# Reshaping a nanobody against a ribonuclease P protein

Our target was the protein component of ribonuclease P from Xylella fastidiosa.

Target sequence: MNSCKRFPRSARICLRSEYYVAFEQGRRYSSVLLRLHHLPTSGPVRLGLVVSRRVDIRAVNRNRIKRALREVMRQIAYKLVPGDYVVVVRQTAKDVSNAELSVALLSLLRRIGALPLAPIDNAMLPFFERNCSRK

Starting nanobody, numbered sequentially along its chain: EVQLVESGGGLVQTGGSLRLSCTASGSLSSLRVMGWYRQVPGTQYELVAGISRNGNTDYEDSVKGRFTISRDNAKNTLYLQMNSLKPEDTGMYYCAGFDRRAKQDSWGQGTQVTVSS

The predicted pose of the binder on its target:
Amino acid sequence: MNSCKRFPRSARICLRSEYYVAFEQGRRYSSVLLRLHHLPTSGPVRLGLVVSRRVDIRAVNRNRIKRALREVMRQIAYKLVPGDYVVVVRQTAKDVSNAELSVALLSLLRRIGALPLAPIDNAMLPFFERNCSRK
Amino acid sequence: EVQLVESGGGLVQTGGSLRLSCTASGSLSSLRVMGWYRQVPGTQYELVAGISRNGNTDYEDSVKGRFTISRDNAKNTLYLQMNSLKPEDTGMYYCAGFDRRAKQDSWGQGTQVTVSS
Repeated sequence: MNSCKRFPRSARICLRSEYYVAFEQGRRYSSVLLRLHHLPTSGPVRLGLVVSRRVDIRAVNRNRIKRALREVMRQIAYKLVPGDYVVVVRQTAKDVSNAELSVALLSLLRRIGALPLAPIDNAMLPFFERNCSRK
Repeated sequence: EVQLVESGGGLVQTGGSLRLSCTASGSLSSLRVMGWYRQVPGTQYELVAGISRNGNTDYEDSVKGRFTISRDNAKNTLYLQMNSLKPEDTGMYYCAGFDRRAKQDSWGQGTQVTVSS
């Protein structure tokens, strides 16, 4: 599958107050690599990313992580339940690749039902079949 | 396929301690990060603690300072030392890890922890 909808740049959560609203009012979901806050809204899918210095002290590497996760979200945003998604990368991610972290984000989104259910089990639609998560 | 088996749950009084163990039956090479989750029936799974292959840890705030996660790679075993237990810690505890080969988390069957007041 080679077609994906692009995630608009305006769909980034930019304000500190919007992060706090998602943290306090959103539904919280955790995995060993990521914590996700999802605040359902009637508006578009928006994305906030938190990568602390505990994950990587160098800003260039933190930005590479953010870019990889934005790319995942860009590829699947049209399938997501509307609302604000704040993704917090846990310090355990220090020891995994950006590709592994991208797969973990997709797995978490499927587990919590943020992606609409397909007739096929998520285990039968592996991440790599989508061809949308490169780089 | 990695299979995970938990043990060490039980009934304990407030302030007590338990040590949970999780033994992997297959290769741990596909489980780079592992952790413990807990669930009270009818609620979402809550991460308790995670640990990477290299020993980097992360804890939820509610257990920080009371619980210690550790990993013995030679024995293919993950541990959770739970001290100063509170009734709020009651739940089913699951060992889980991100399994790159399965492209999803691998989960154990769970072990019940009950903390009486």

Every structure and outcome I describe came from computation, and none was measured.

## 1. F98A

Let's begin in the binder's CDR3, where F98A trimmed a ring that rested against the target's Leu33, Val103 and Ala104. With this mutation, binding was likely to be comparable, so the starting design remained the running best.

Alanine made no lasting contact, and the nanobody shifted, losing some contacts while its Gln44 gained a hydrogen bond to the target's Tyr29. Apparently the ring was dispensable here.

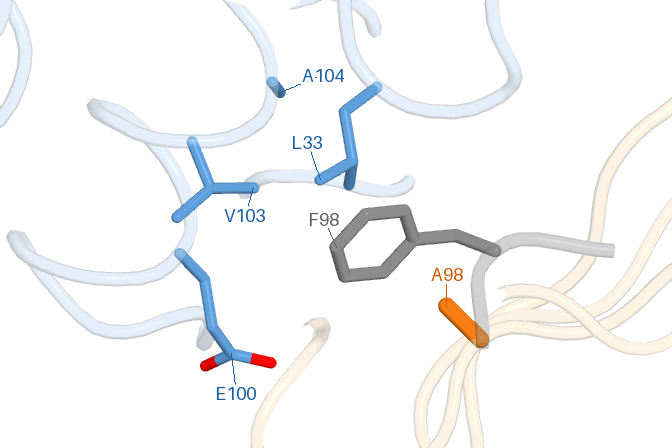
F98A beside target Leu33, Glu100, Val103 and Ala104, with the old side chain gray, the new one orange and the target's residues blue. Only one of the repeated predictions is pictured each time, with dashes for its possible hydrogen bonds; the text follows the consensus of the predictions, so the two can differ.

## 2. S52T

In CDR2, the binder's Ser52 lay against the target's Asp95 and hydrogen-bonded to it. S52T seemed, in the prediction, favorable to binding, and this candidate became the running best.

The pose moved, and Thr52 settled against the target's Thr92 instead. Threonine's extra methyl group may have improved the fit, enough to outweigh the lost hydrogen bond and several other contacts.

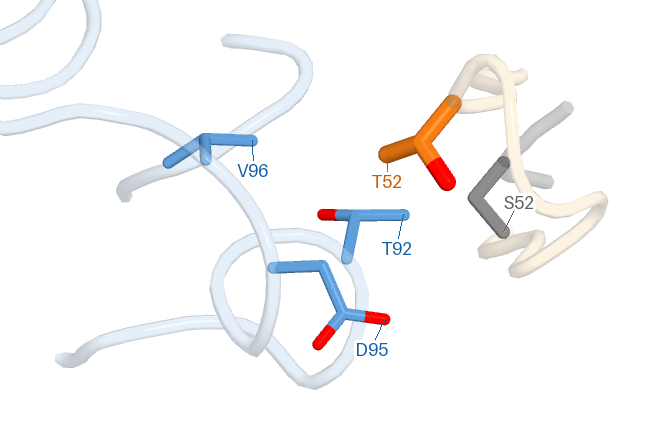
S52T with target Thr92, Asp95 and Val96.

## 3. T57V and Y59L

Staying in CDR2, we come to T57V with Y59L. The binder's Thr57 made a backbone hydrogen bond to the target's Gln91, and Tyr59 only grazed the target's Arg90. This variant's complex was predicted to be far weaker than that of the running best, and the pair was dropped.

Yet both contacts survived, so they don't explain the loss. Perhaps the original side chains supported the loop's shape.

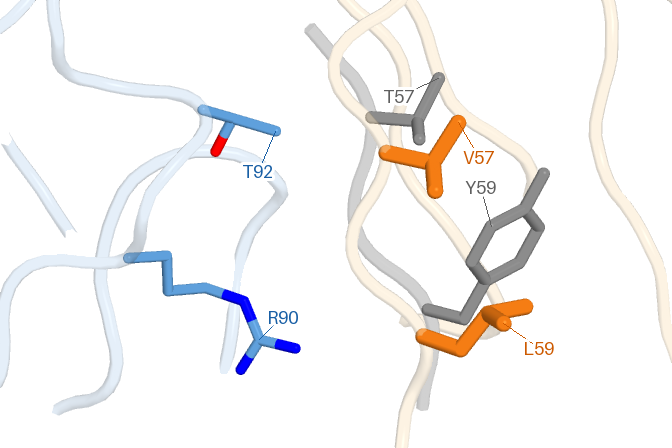
T57V and Y59L near target Arg90 and Thr92.

## 4. R100V and Q104K

Back in CDR3, the binder's Arg100 by now just brushed the target's Glu100, and Gln104 had no stable partner. When R100V and Q104K were introduced, the modelled binding was little different, and neither was kept.

Val100 also just brushed the glutamate, and Lys104 found no partner. Presumably neither position contributed much in this pose.

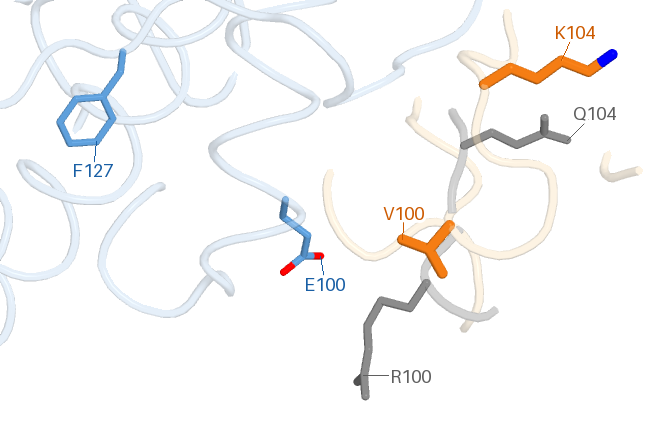
R100V and Q104K with target Glu100 and Phe127.

## 5. N56R

The binder's Asn56, in CDR2, made only glancing contact with the target's Gln91, Thr92, Lys94 and Asp95. The N56R variant seemed, by prediction, to bind about as strongly as the running best, which stayed in place.

Arginine reached the backbone of Gln91 with a hydrogen bond and lay along Lys94. That put two positive charges close together, which may have offset the added contact.

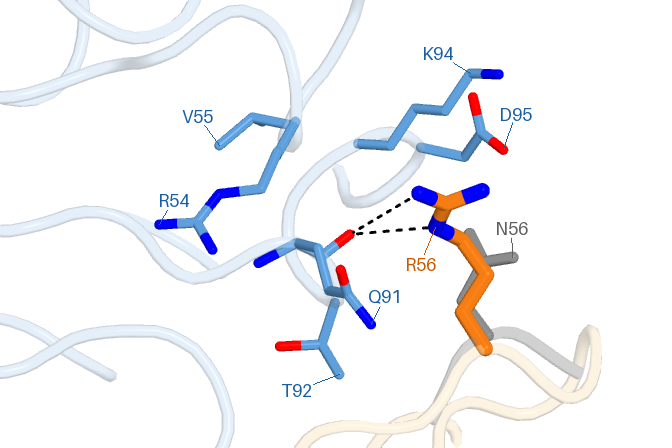
N56R among target Arg54, Val55, Gln91, Thr92, Lys94 and Asp95.

## 6. V33S and N56R

This candidate combined V33S with N56R. The binder's Val33, in CDR1, sat against the target's Val32 and Leu33, while Asn56 skimmed the target's loop around Thr92. With both mutations, predicted binding was better, and we had a new running best.

Ser33 hydrogen-bonded to the target's Glu100 through both its side chain and its backbone. Arg56 lay against the target's Gln91, Thr92 and Lys94. Since N56R alone had changed little, I suspect the serine, whose hydroxyl suits a carboxylate, though it may have needed Arg56 alongside it.

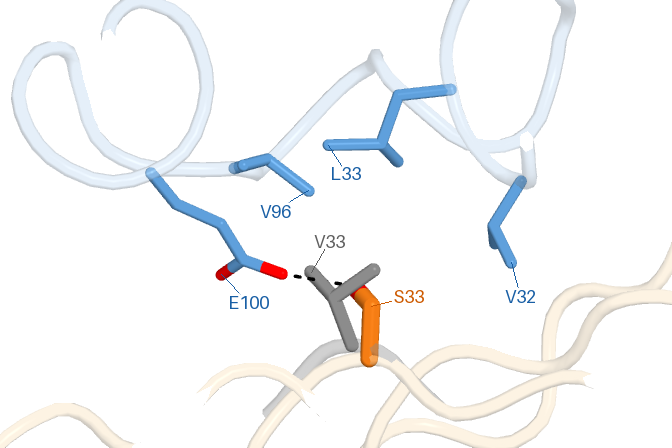
V33S beside target Val32, Leu33, Val96 and Glu100.

## 7. S33K and F98E

Now consider two new charges, S33K and F98E. The binder's Ser33 held the target's Glu100, and Phe98 leaned on that glutamate and on the target's Val103. The pair seemed strongly unfavorable to predicted binding and was discarded.

No reliable pose emerged, so I can only infer why. Lysine may have been too long for the serine's niche, or the new glutamate may have been repelled by Glu100.

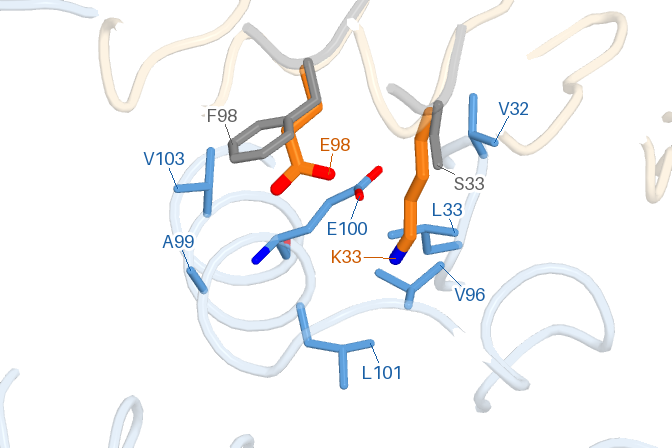
S33K and F98E, laid onto the earlier design's pose, with target Val32, Leu33, Val96, Ala99, Glu100, Leu101 and Val103.

## 8. G50L and R56W

Next, G50L and R56W both changed CDR2. The binder's Gly50 hardly touched the target's Val32 and Thr92, while Arg56 ran along the target's Gln91, Thr92 and Lys94. The computed complex bound far less tightly than the running best, which stood.

The model could not place this variant with confidence. Glycine may mark a spot with no room for a side chain, but the bulky tryptophan could also have been responsible.

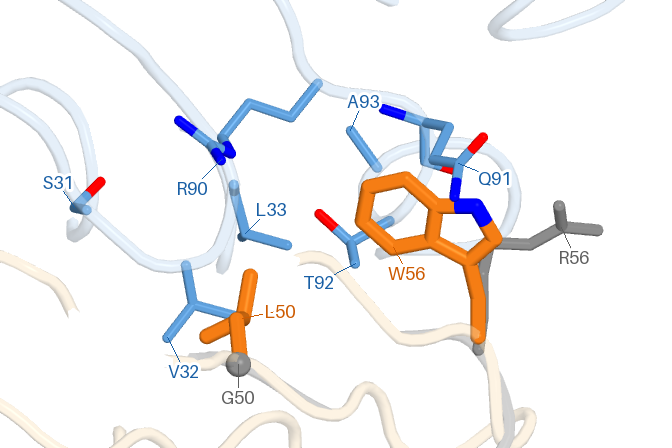
G50L and R56W, laid onto the earlier design's pose, with target Ser31, Val32, Leu33, Arg90, Gln91, Thr92 and Ala93.

## 9. R56Y and Y59V

R56Y, replacing that same arginine, came with Y59V, where the binder's tyrosine now made a backbone hydrogen bond to the target's Arg90. When these were introduced, the predicted complex was weaker, and both were set aside.

Tyr56 hydrogen-bonded to the target's Gln91 and touched Thr92, but Val59 lost contact. Hydrogen bonds from the binder's Thr57 and Glu60 also disappeared, suggesting that this whole stretch had loosened. Notice that both candidates lacking Tyr59 fared worse, though neither changed it alone.

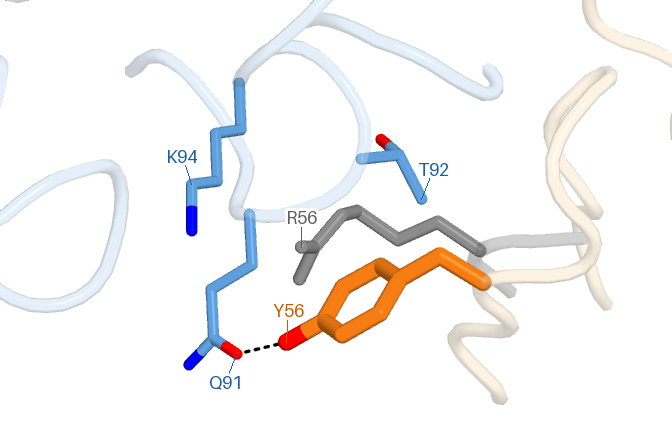
R56Y with target Gln91, Thr92 and Lys94.

## 10. F98L and R100V

In CDR3, F98L was paired with R100V. The binder's Phe98 touched the target's Glu100 and Val103, while Arg100 had no settled contact. This variant seemed, in the model, to bind more strongly, and it took over as the running best.

Leu98 met the target's Ala104, and Val100 nestled against its Ala99, Glu100 and Val103. In CDR1, the binder's Arg32 and Ser33 gained packing, although Tyr59 and Glu60 each lost a hydrogen bond. Valine had done little in an earlier candidate that retained Phe98, so the two compact, nonpolar side chains may have fitted this helix as a pair.

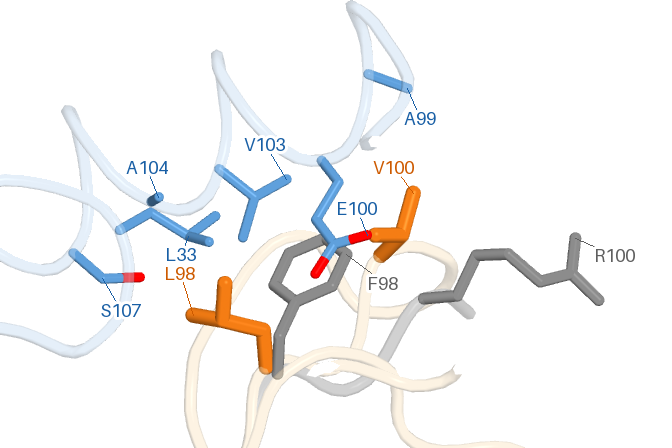
F98L and R100V, with the old binder laid onto the new pose, beside target Leu33, Ala99, Glu100, Val103, Ala104 and Ser107.

## 11. K103Y

Further along CDR3, the binder's Lys103 lightly touched the target's Val103, Arg110 and Met124. With K103Y, binding was expected to be comparable, and lysine stayed.

Tyr103 made a backbone hydrogen bond to the target's Arg110 and reached its Ile120, Leu125, Phe128 and Glu129. Those last residues lie toward the end of the chain, which might be too mobile to reward the extra packing.

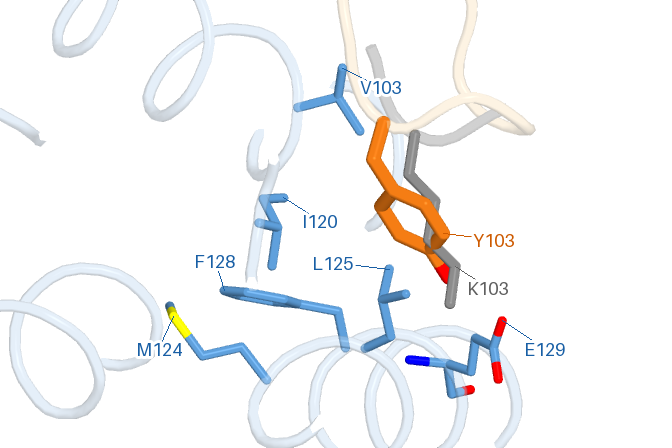
K103Y among target Val103, Ile120, Met124, Leu125, Phe128 and Glu129.

## 12. R32K and L98F

Here R32K accompanied L98F. The binder's Arg32 rested on the target's Glu100, and Leu98 on its Ala104. Together the mutations seemed unfavorable to predicted binding and were not carried forward.

Lys32 kept the glutamate contact. Phe98 returned to the target's Glu100 and Val103, while the binder's Val100 lost its packing on the helix. The ring plausibly crowded out the valine, though I can't exclude a contribution from the lysine.

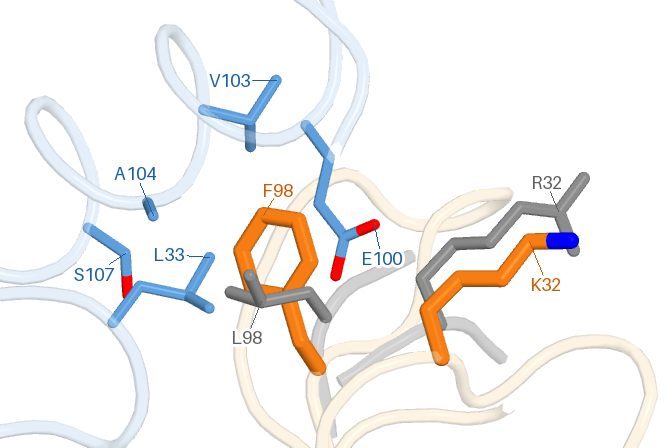
R32K and L98F with target Leu33, Glu100, Val103, Ala104 and Ser107.

## 13. K103N

K103N shortened and neutralized the binder's lysine that skimmed the target's Val103, Arg110 and Met124. The resulting complex was predicted to bind about as tightly as the running best, which was retained.

Like tyrosine, Asn103 bonded to Arg110 through a backbone hydrogen bond, suggesting that side-chain identity mattered little here.

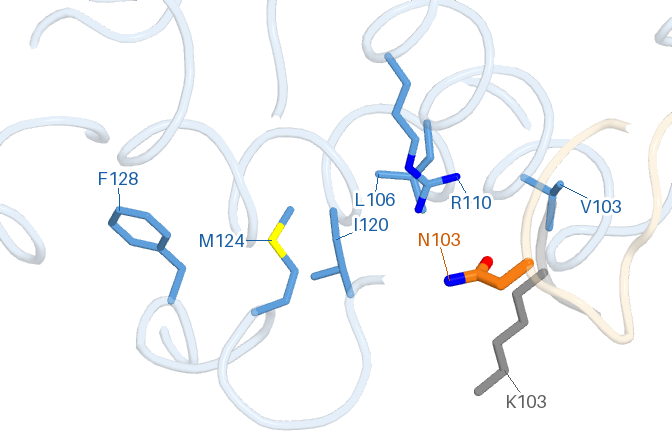
K103N with target Val103, Leu106, Arg110, Ile120, Met124 and Phe128.

## 14. R32S

In CDR1, R32S removed the binder's positive charge lying against the target's Glu100. When it was introduced, computed binding was essentially unchanged, so arginine remained.

Ser32 still touched the glutamate and added a hydrogen bond, while the binder's Val100 slipped off the target's Val103. The positive charge was apparently not essential.

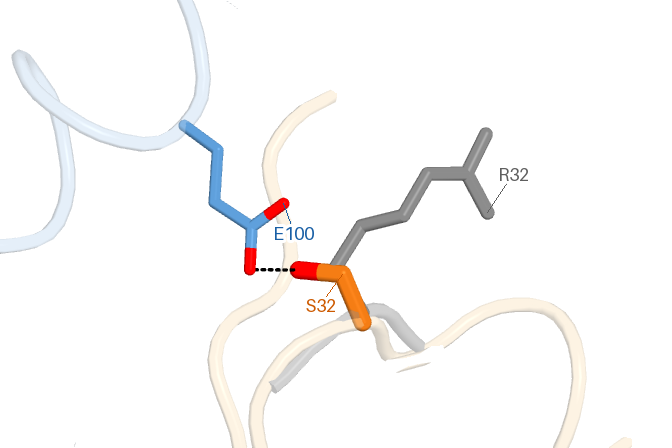
R32S beside target Glu100.

## 15. K103E and Q104K

K103E and Q104K altered neighbors in the binder's CDR3. Both original residues grazed the target's Val103 and Arg110, with Lys103 also near its Met124 and Gln104 near its Ser107. The variant seemed, by prediction, to bind about as strongly as the running best, and was not adopted.

Glu103 made the familiar backbone hydrogen bond to Arg110, with no salt bridge, and Lys104 stayed peripheral. This edge appeared to tolerate either charge.

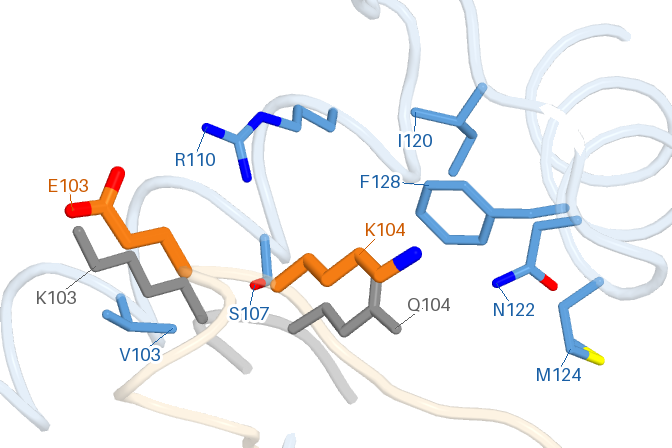
K103E and Q104K with target Val103, Ser107, Arg110, Ile120, Asn122, Met124 and Phe128.

## What this target wants from a binder

The overall best was candidate 10, carrying V33S, S52T, N56R, F98L and R100V. Its interface was modelled with confidence, and its predicted binding was far better than at the start.

Final sequence: EVQLVESGGGLVQTGGSLRLSCTASGSLSSLRSMGWYRQVPGTQYELVAGITRNGRTDYEDSVKGRFTISRDNAKNTLYLQMNSLKPEDTGMYYCAGLDVRAKQDSWGQGTQVTVSS

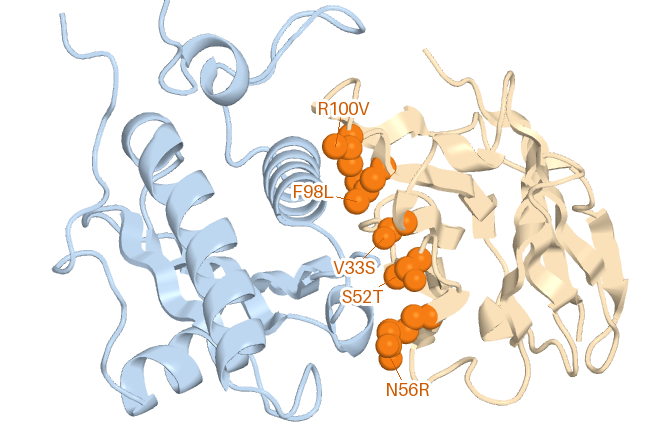
The whole final complex, with the target pale blue, the binder pale orange and the side chains that differ from the start as orange spheres.

So what did the predictions favor? At the target's helix, they favored a small hydrogen-bonding residue at binder position 33, facing Glu100, and compact nonpolar residues at 98 and 100, covering Ala99, Val103 and Ala104. At the target's loop, they favored binder Thr52 against Thr92 and accommodated Arg56, which ultimately formed a salt bridge with Asp95.

The binder's Asp58 and Glu60 supplied negative charge to the target's Arg90, its Tyr37, Gln44 and Leu47 covered the target's Tyr29 to Val32, and its Asp105 and Trp107 met the target's Ser107 and Arg111. None of these was varied. Binder positions 103 and 104 were tolerant, and 32 accepted serine.

The warnings all came from paired mutations, so take them cautiously. The predictions argued against charges at binder positions 33 and 98, bulk at 50 with an aromatic at 56, replacing Tyr59 along with a CDR2 neighbor, and restoring the ring at 98 beside Val100.